Student: The target is a DUF721 domain-containing protein from a Bacteroidales bacterium: MGEPKSIGELLSKTLYNYKIEKKYALALIKANWEALVGSYIAQNTNSLDLRNKTLYININSAIIRYELSLQTEELVKRINLLFPYKIVHKINV

The starting antibody Fv is: VH: DVQLKQSGPGLVQPSQSLSITCTVSGFLLIFSNIHWVRQSPGKGLEWLGVIRFSGSTRYNAAFISRLTISKDNSKSQVFFKMNSLQANDTGIYYCGRTELFRFLDYWGQGTSVTVSS VL: DIQMTQTTSSLSASLGDRVTISCRASQDIRSRLNWYQQKPDGTVKLLIYYASQLQSGVPSRFSGSGSGTDYSLTISNLEQEDIATYFCQQSIISPMTFGGGTKLEIK

In silico complex, binder last:
Amino acid sequence: MGEPKSIGELLSKTLYNYKIEKKYALALIKANWEALVGSYIAQNTNSLDLRNKTLYININSAIIRYELSLQTEELVKRINLLFPYKIVHKINV
Amino acid sequence: DVQLKQSGPGLVQPSQSLSITCTVSGFLLIFSNIHWVRQSPGKGLEWLGVIRFSGSTRYNAAFISRLTISKDNSKSQVFFKMNSLQANDTGIYYCGRTELFRFLDYWGQGTSVTVSS
Amino acid sequence: DIQMTQTTSSLSASLGDRVTISCRASQDIRSRLNWYQQKPDGTVKLLIYYASQLQSGVPSRFSGSGSGTDYSLTISNLEQEDIATYFCQQSIISPMTFGGGTKLEIK
Repeated sequence: MGEPKSIGELLSKTLYNYKIEKKYALALIKANWEALVGSYIAQNTNSLDLRNKTLYININSAIIRYELSLQTEELVKRINLLFPYKIVHKINV
Repeated sequence: DVQLKQSGPGLVQPSQSLSITCTVSGFLLIFSNIHWVRQSPGKGLEWLGVIRFSGSTRYNAAFISRLTISKDNSKSQVFFKMNSLQANDTGIYYCGRTELFRFLDYWGQGTSVTVSS
Repeated sequence: DIQMTQTTSSLSASLGDRVTISCRASQDIRSRLNWYQQKPDGTVKLLIYYASQLQSGVPSRFSGSGSGTDYSLTISNLEQEDIATYFCQQSIISPMTFGGGTKLEIK
């Protein structure tokens, strides 16, 4: 049973166009940030912004920033679990 | 209130299988890695394996032939099964959590396992 | 695999003392060194991560230091509840590996 696709799936793809997708995606990432990275990283995160499929993470601590920069591929995978499609392609710390 | 609570039998006959369930609360398994570590008199603390947030697993090479780790995200449970236990498998078995960074920030209470000879 | 060595397996000290527990890695682990406390009842908790970072809820009398291959855990003003075995662990390379432990007793 492959086709047809559900109305929910079709609407989900439509909602992930450039403008709507970015707005909802960032809000969902922010809402789950502590769950995604843990309390220590979350407490040291100043801001998150999503531009051109790149998540920009502003971190207070130089130690945390450096360690997080080594784990960006893993974090990309974790973040994209929130979505039916790959929304975040790259992380800039 | 992050908790990892372990269940499973404490006494195991030789050649039998060990099964331990690690039930978690205060966090979601879909965003966390769950590791298994044992402590034995002969080898101290020994990493056994991990089930990652994605469901993928990695095992210590010494145990890969007899160890299976699985999970049920909706039940918040991780399942540890090790086959063919022998006396030198006697020890305390722990589940433990890592988030993005690779330190075990919370541990289960431990499951004491004795393999009678 | 990276071998972690705690040369002191057992240590006795008095209440109020300052105690230092050493840990050595077989290669540079770039401060990816964590410390755990195992109480006599078998419960384990994280004390220090990344060599010197204190885990939330851990008393400030615990501190960590070191770099490269040589690391230390210091307990100032030793208290009765600090009776435990202390393990170091490296988190730079899989598989994670642990030191042999240092059992702390209070005389």

Where do they meet?

Tutor: On a mostly helical surface. Heavy F31, F53, L100 and F101 cover hydrophobic target residues such as L36, I41, L75 and L81, around R78. Light R32 pairs with target E67, and light Y49 lies against target Y40. Numbering is sequential along each chain, and residues without a heavy or light label are the target's. All structures and outcomes here are computed, not measured.

Student: What happens with heavy F53Y and light R32V?

Tutor: Predicted affinity decreases sharply. Heavy F53 lay against E74, K77, R78 and L81, and light R32 made a salt bridge that valine cannot. The candidate has no reliable pose, so blame is uncertain.

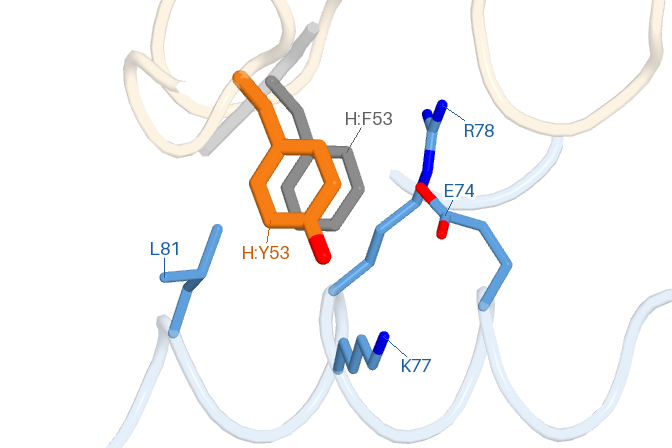
Heavy F53Y near target E74, K77, R78 and L81, with the old side chain gray, the new orange and the target blue. Throughout, dashed lines are the polar contacts of just the one model drawn; the text goes by what most predictions agree on, which may be fewer bonds.

Student: And heavy F31I with heavy F101Y?

Tutor: That is a predicted loss. Isoleucine in CDR-H1 keeps L36 and L82 and reaches N32 and R78, but gives up A35 and L81. Tyrosine in CDR-H3 keeps I41 and E67 while losing I64 and L68. New polar contacts elsewhere apparently don't compensate.

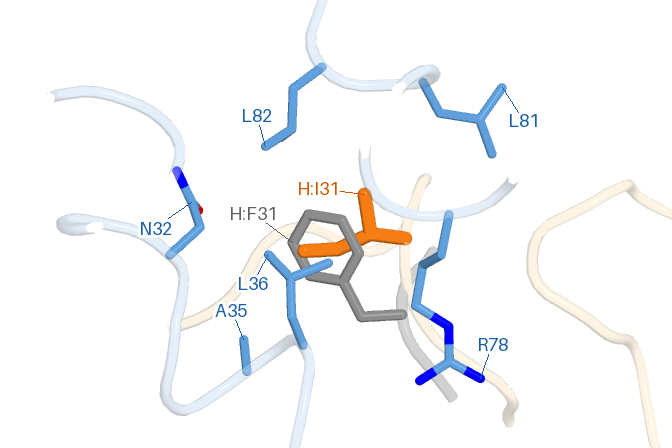
Heavy F31I near target N32, A35, L36, R78, L81 and L82.

Student: How about heavy I30T and heavy F53M?

Tutor: They are predicted to bind far worse. Heavy I30 only grazed L81, so losing the broad ring contact of heavy F53 is the likelier cause, though no dependable pose supports that inference.

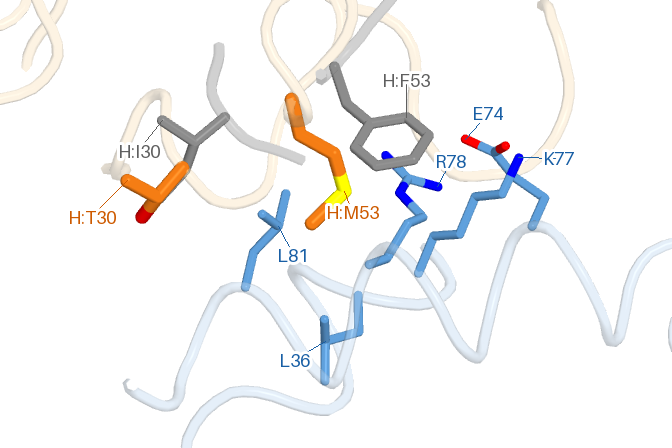
Heavy F53M and I30T near target L36, E74, K77, R78 and L81.

Student: Heavy F31L with heavy N33H?

Tutor: The pair is predicted to weaken binding. Heavy F31 covered a leucine-rich patch, and heavy N33 sat just beside E74 and R78. Histidine might crowd that spot, but the pose is too uncertain to tell.

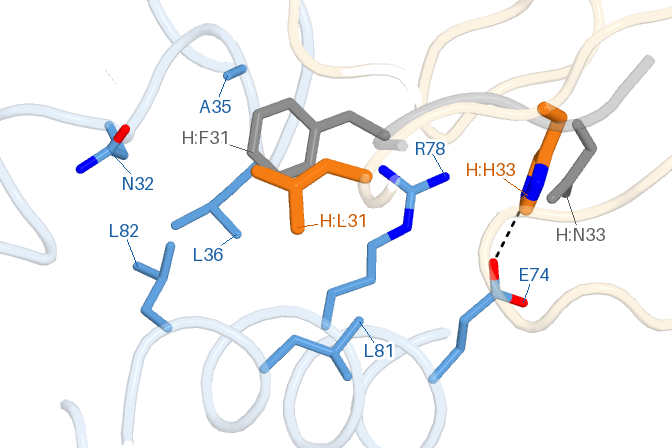
Heavy F31L and N33H near target L36, E74, R78, L81 and L82.

Student: What of heavy F101Y with light Q53M?

Tutor: A large predicted loss, with no trustworthy pose. Methionine cannot keep the hydrogen bond from light Q53 to Y40. Both candidates with heavy Y101 fare badly, hinting that a hydroxyl suits the hydrophobic surface around I41 poorly.

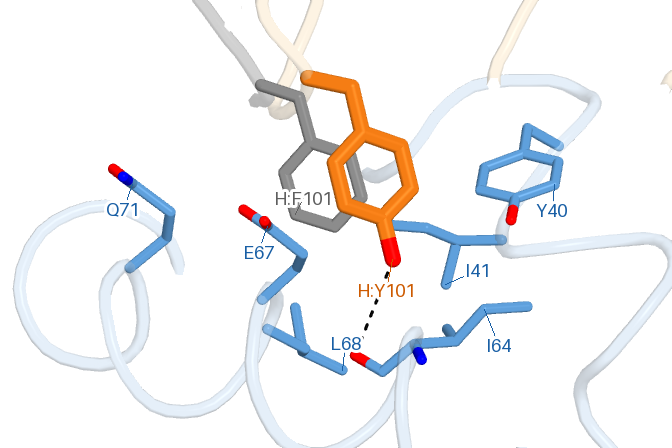
Heavy F101Y near target Y40, I41, I64, E67 and L68.

Student: And light Y49I?

Tutor: It is predicted to bind better and becomes the running best. This framework position still touches Y40, and light Y50 now joins it, although heavy F31 loses L82. The smaller side chain may let its neighbor settle against the target's ring.

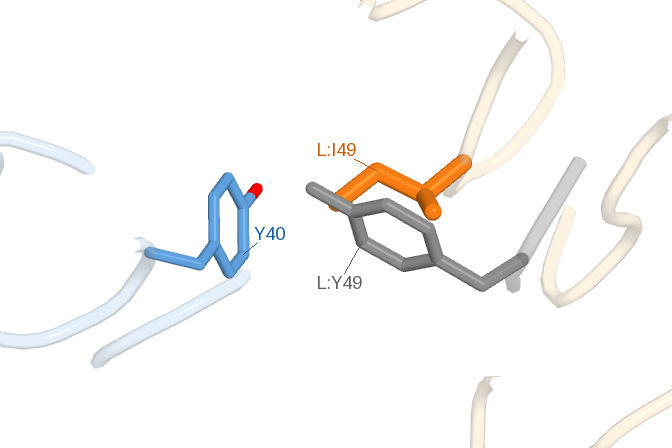
Light Y49I beside target Y40.

Student: What do heavy I30R and heavy F101L do?

Tutor: Predicted affinity increases, and both join the running best. Arginine skims L81 as isoleucine did. Leucine keeps Y40, I41 and E67 but drops I64 and L68, and light Q53 loses its hydrogen bond. The contacts don't explain the gain, and neither mutation can claim it alone.

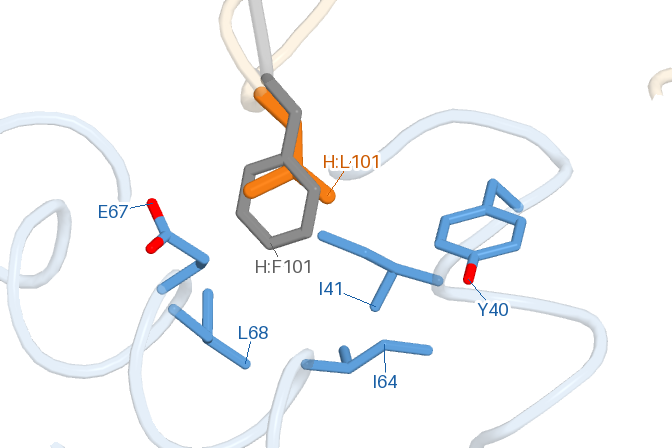
Heavy F101L near target Y40, I41, I64, E67 and L68.

Student: Heavy F103L with light R32Y?

Tutor: This candidate is predicted to bind worse. Leucine hardly reaches Y40, where heavy F103 rested. Light R32 lay along I63, Y66 and E67, whereas tyrosine keeps only E67, trading the salt bridge for a hydrogen bond. Either change could matter.

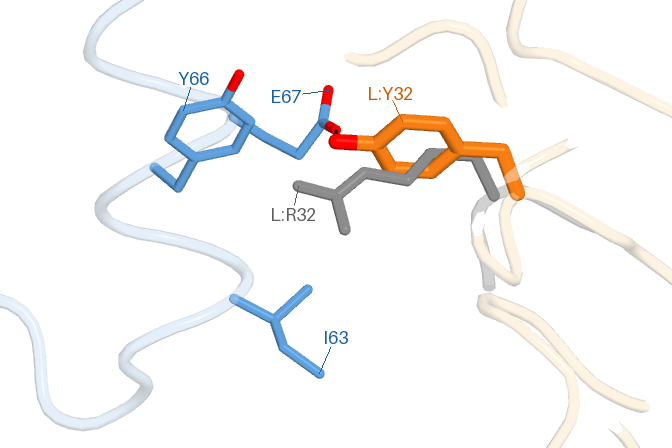
Light R32Y near target I63, Y66 and E67.

Student: What about light R30I and light R32N, in CDR-L1?

Tutor: They give a predicted loss. Light R30 only brushed Y66, and isoleucine makes no lasting contact. Asparagine, short and neutral, scarcely reaches E67, so the missing salt bridge and packing probably matter more.

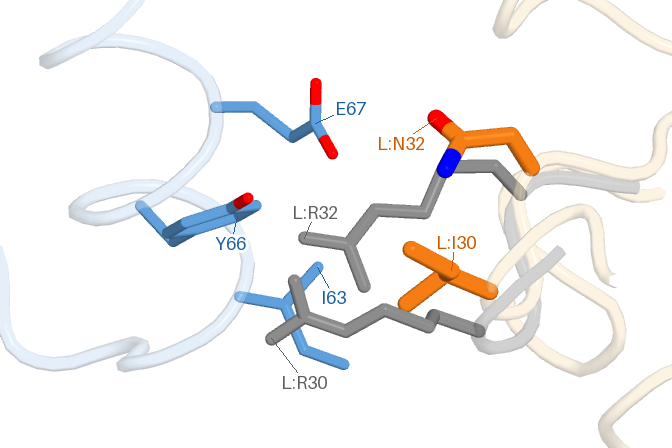
Light R32N and R30I near target I63, Y66 and E67.

Student: And light I49L with light Y50L?

Tutor: Predicted affinity is about the same, so the running best stays. Both leucines touch Y40, and light L50 keeps E67 while losing I63. Aliphatic side chains seem able to cover this surface.

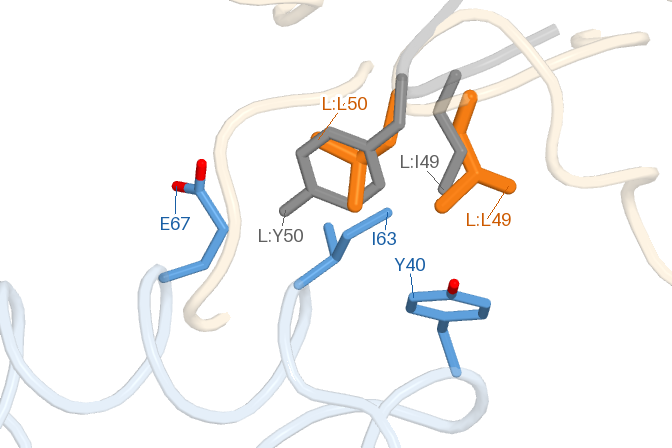
Light Y50L and I49L near target Y40, I63 and E67.

Student: Light R30L with light Y50M?

Tutor: These are predicted to weaken binding. Methionine keeps I63 and E67 but leaves Y40, which tyrosine and leucine both reach. Light L30 loses the faint touch on Y66 and removes a positive charge, so the cause is unresolved.

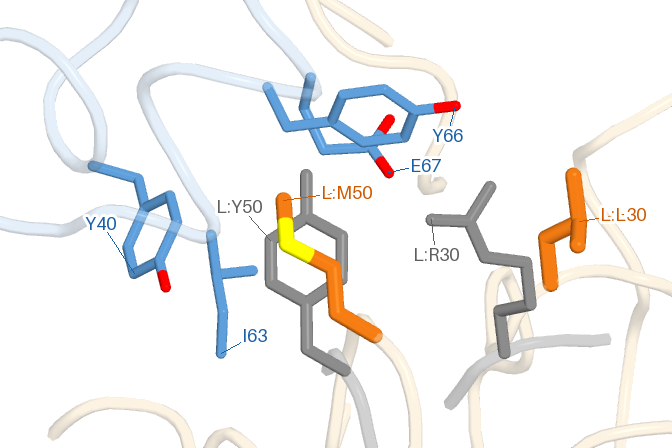
Light Y50M and R30L near target Y40, I63, Y66 and E67.

Student: What does heavy E99G do?

Tutor: Predicted affinity decreases. Glutamate rested against G38. Glycine gives that up but makes a backbone hydrogen bond to R78, while heavy L100 bonds to the backbone of V37. These contacts don't account for the loss, though glycine's flexibility may carry a cost.

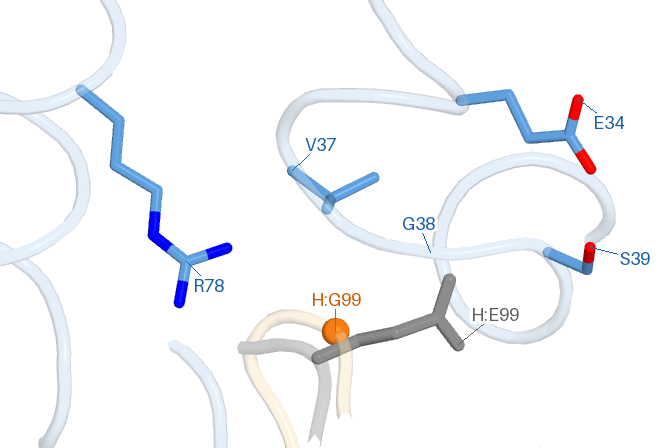
Heavy E99G near target E34, V37, G38, S39 and R78.

Student: And light R32Y by itself?

Tutor: It is predicted to bind worse. Tyrosine covers I63, Y66 and E67 as arginine does, but without the salt bridge. That suggests the charge is useful in this design.

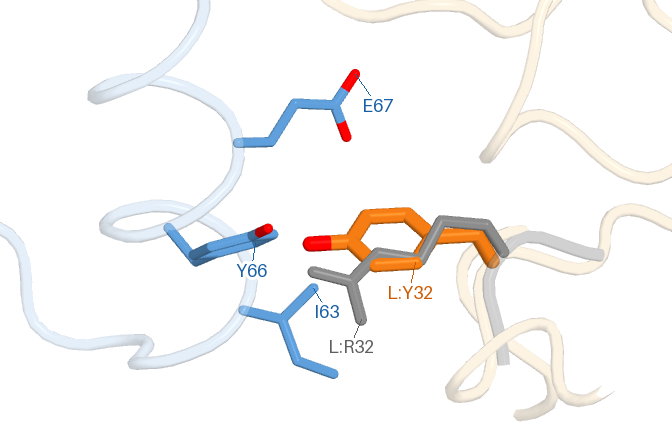
Light R32Y beside target I63, Y66 and E67.

Student: Heavy F31E with light R32K?

Tutor: The predicted loss is large. Lysine preserves the E67 salt bridge but loses I63 and Y66. Glutamate keeps the backbone hydrogen bond to R78 but abandons L36 and L81. A charge beside those leucines is plausibly the bigger problem.

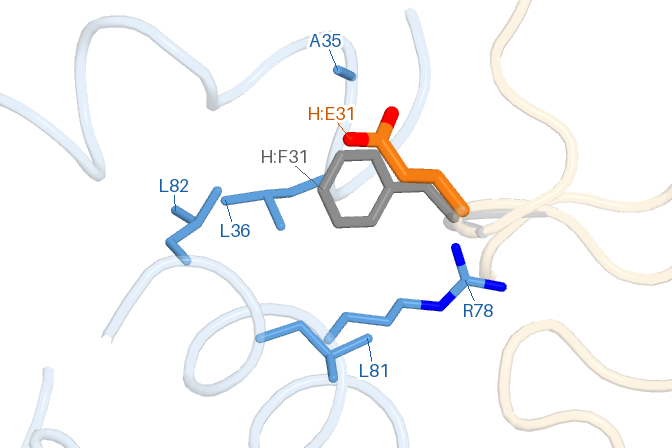
Heavy F31E near target L36, R78, L81 and L82.

Student: What about heavy F31L with heavy E99G?

Tutor: Together they are predicted to strengthen binding, and both enter the running best. Leucine holds L36 and L81 and adds N32 and L82. The backbone bonds seen with glycine alone return, while heavy R97 pairs with E34 and heavy D105 bonds to S39. Since heavy E99G alone is a predicted loss, leucine appears to help in this setting, perhaps by letting the loops seat differently.

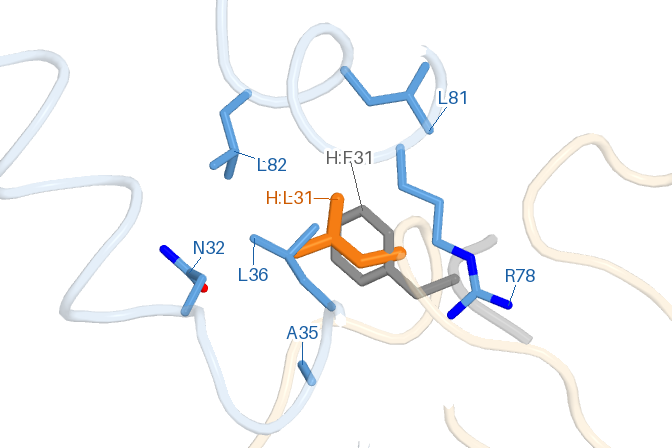
Heavy F31L near target N32, L36, R78, L81 and L82.

Student: And light R32Y with light I93S?

Tutor: Predicted binding is essentially unchanged, and neither is kept. Tyrosine replaces the E67 salt bridge with a hydrogen bond and packing. Light position 93, in CDR-L3, has no stable target contact either way. Why tyrosine is tolerated here is unclear, since both the background and the partner mutation differ.

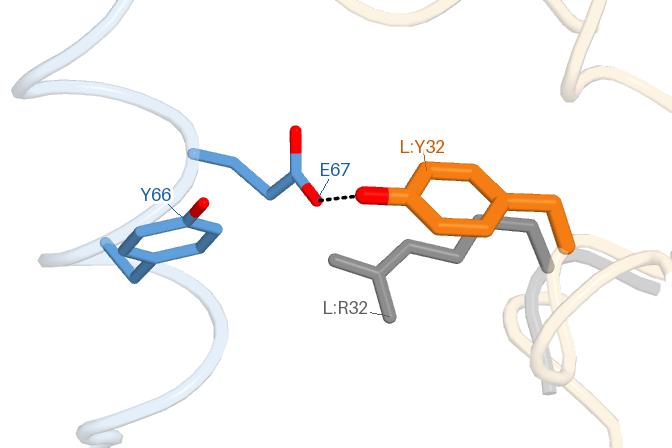
Light R32Y near target Y66 and E67.

Student: Which design is best overall?

Tutor: The one carrying heavy I30R, F31L, E99G and F101L with light Y49I, which is predicted to bind far better than the start: VH: DVQLKQSGPGLVQPSQSLSITCTVSGFLLRLSNIHWVRQSPGKGLEWLGVIRFSGSTRYNAAFISRLTISKDNSKSQVFFKMNSLQANDTGIYYCGRTGLLRFLDYWGQGTSVTVSS VL: DIQMTQTTSSLSASLGDRVTISCRASQDIRSRLNWYQQKPDGTVKLLIIYASQLQSGVPSRFSGSGSGTDYSLTISNLEQEDIATYFCQQSIISPMTFGGGTKLEIK

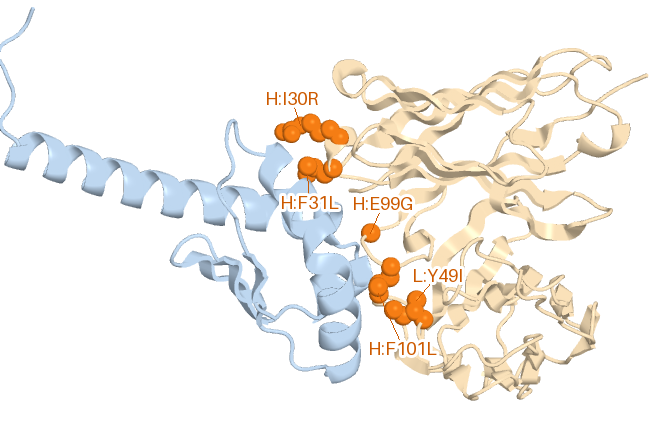
The final complex, with the target pale blue, the binder pale orange and side chains that differ from the start as orange spheres.

Student: So what does this target want from a binder?

Tutor: The predictions favor hydrophobic side chains across the heavy loops: leucine at heavy 31 against L36, L81 and L82, phenylalanine at heavy 53 over K77 and R78, and leucines at heavy 100 and 101 around I41. Glycine at heavy 99 is favored when paired with heavy L31. Target Y40 suits cover from heavy F103 and an aliphatic residue at light 49, with tyrosine or leucine at light 50.

Polar contacts complete the modelled interface: backbone bonds to R78 and V37, heavy D105 with S39, heavy R97 with E34, and light R32 with E67, where no replacement brings a predicted gain. The predictions discourage a negative charge at heavy 31, tyrosine at heavy 101, replacing heavy F53, and short side chains at light 32, although each of those warnings comes from paired mutations.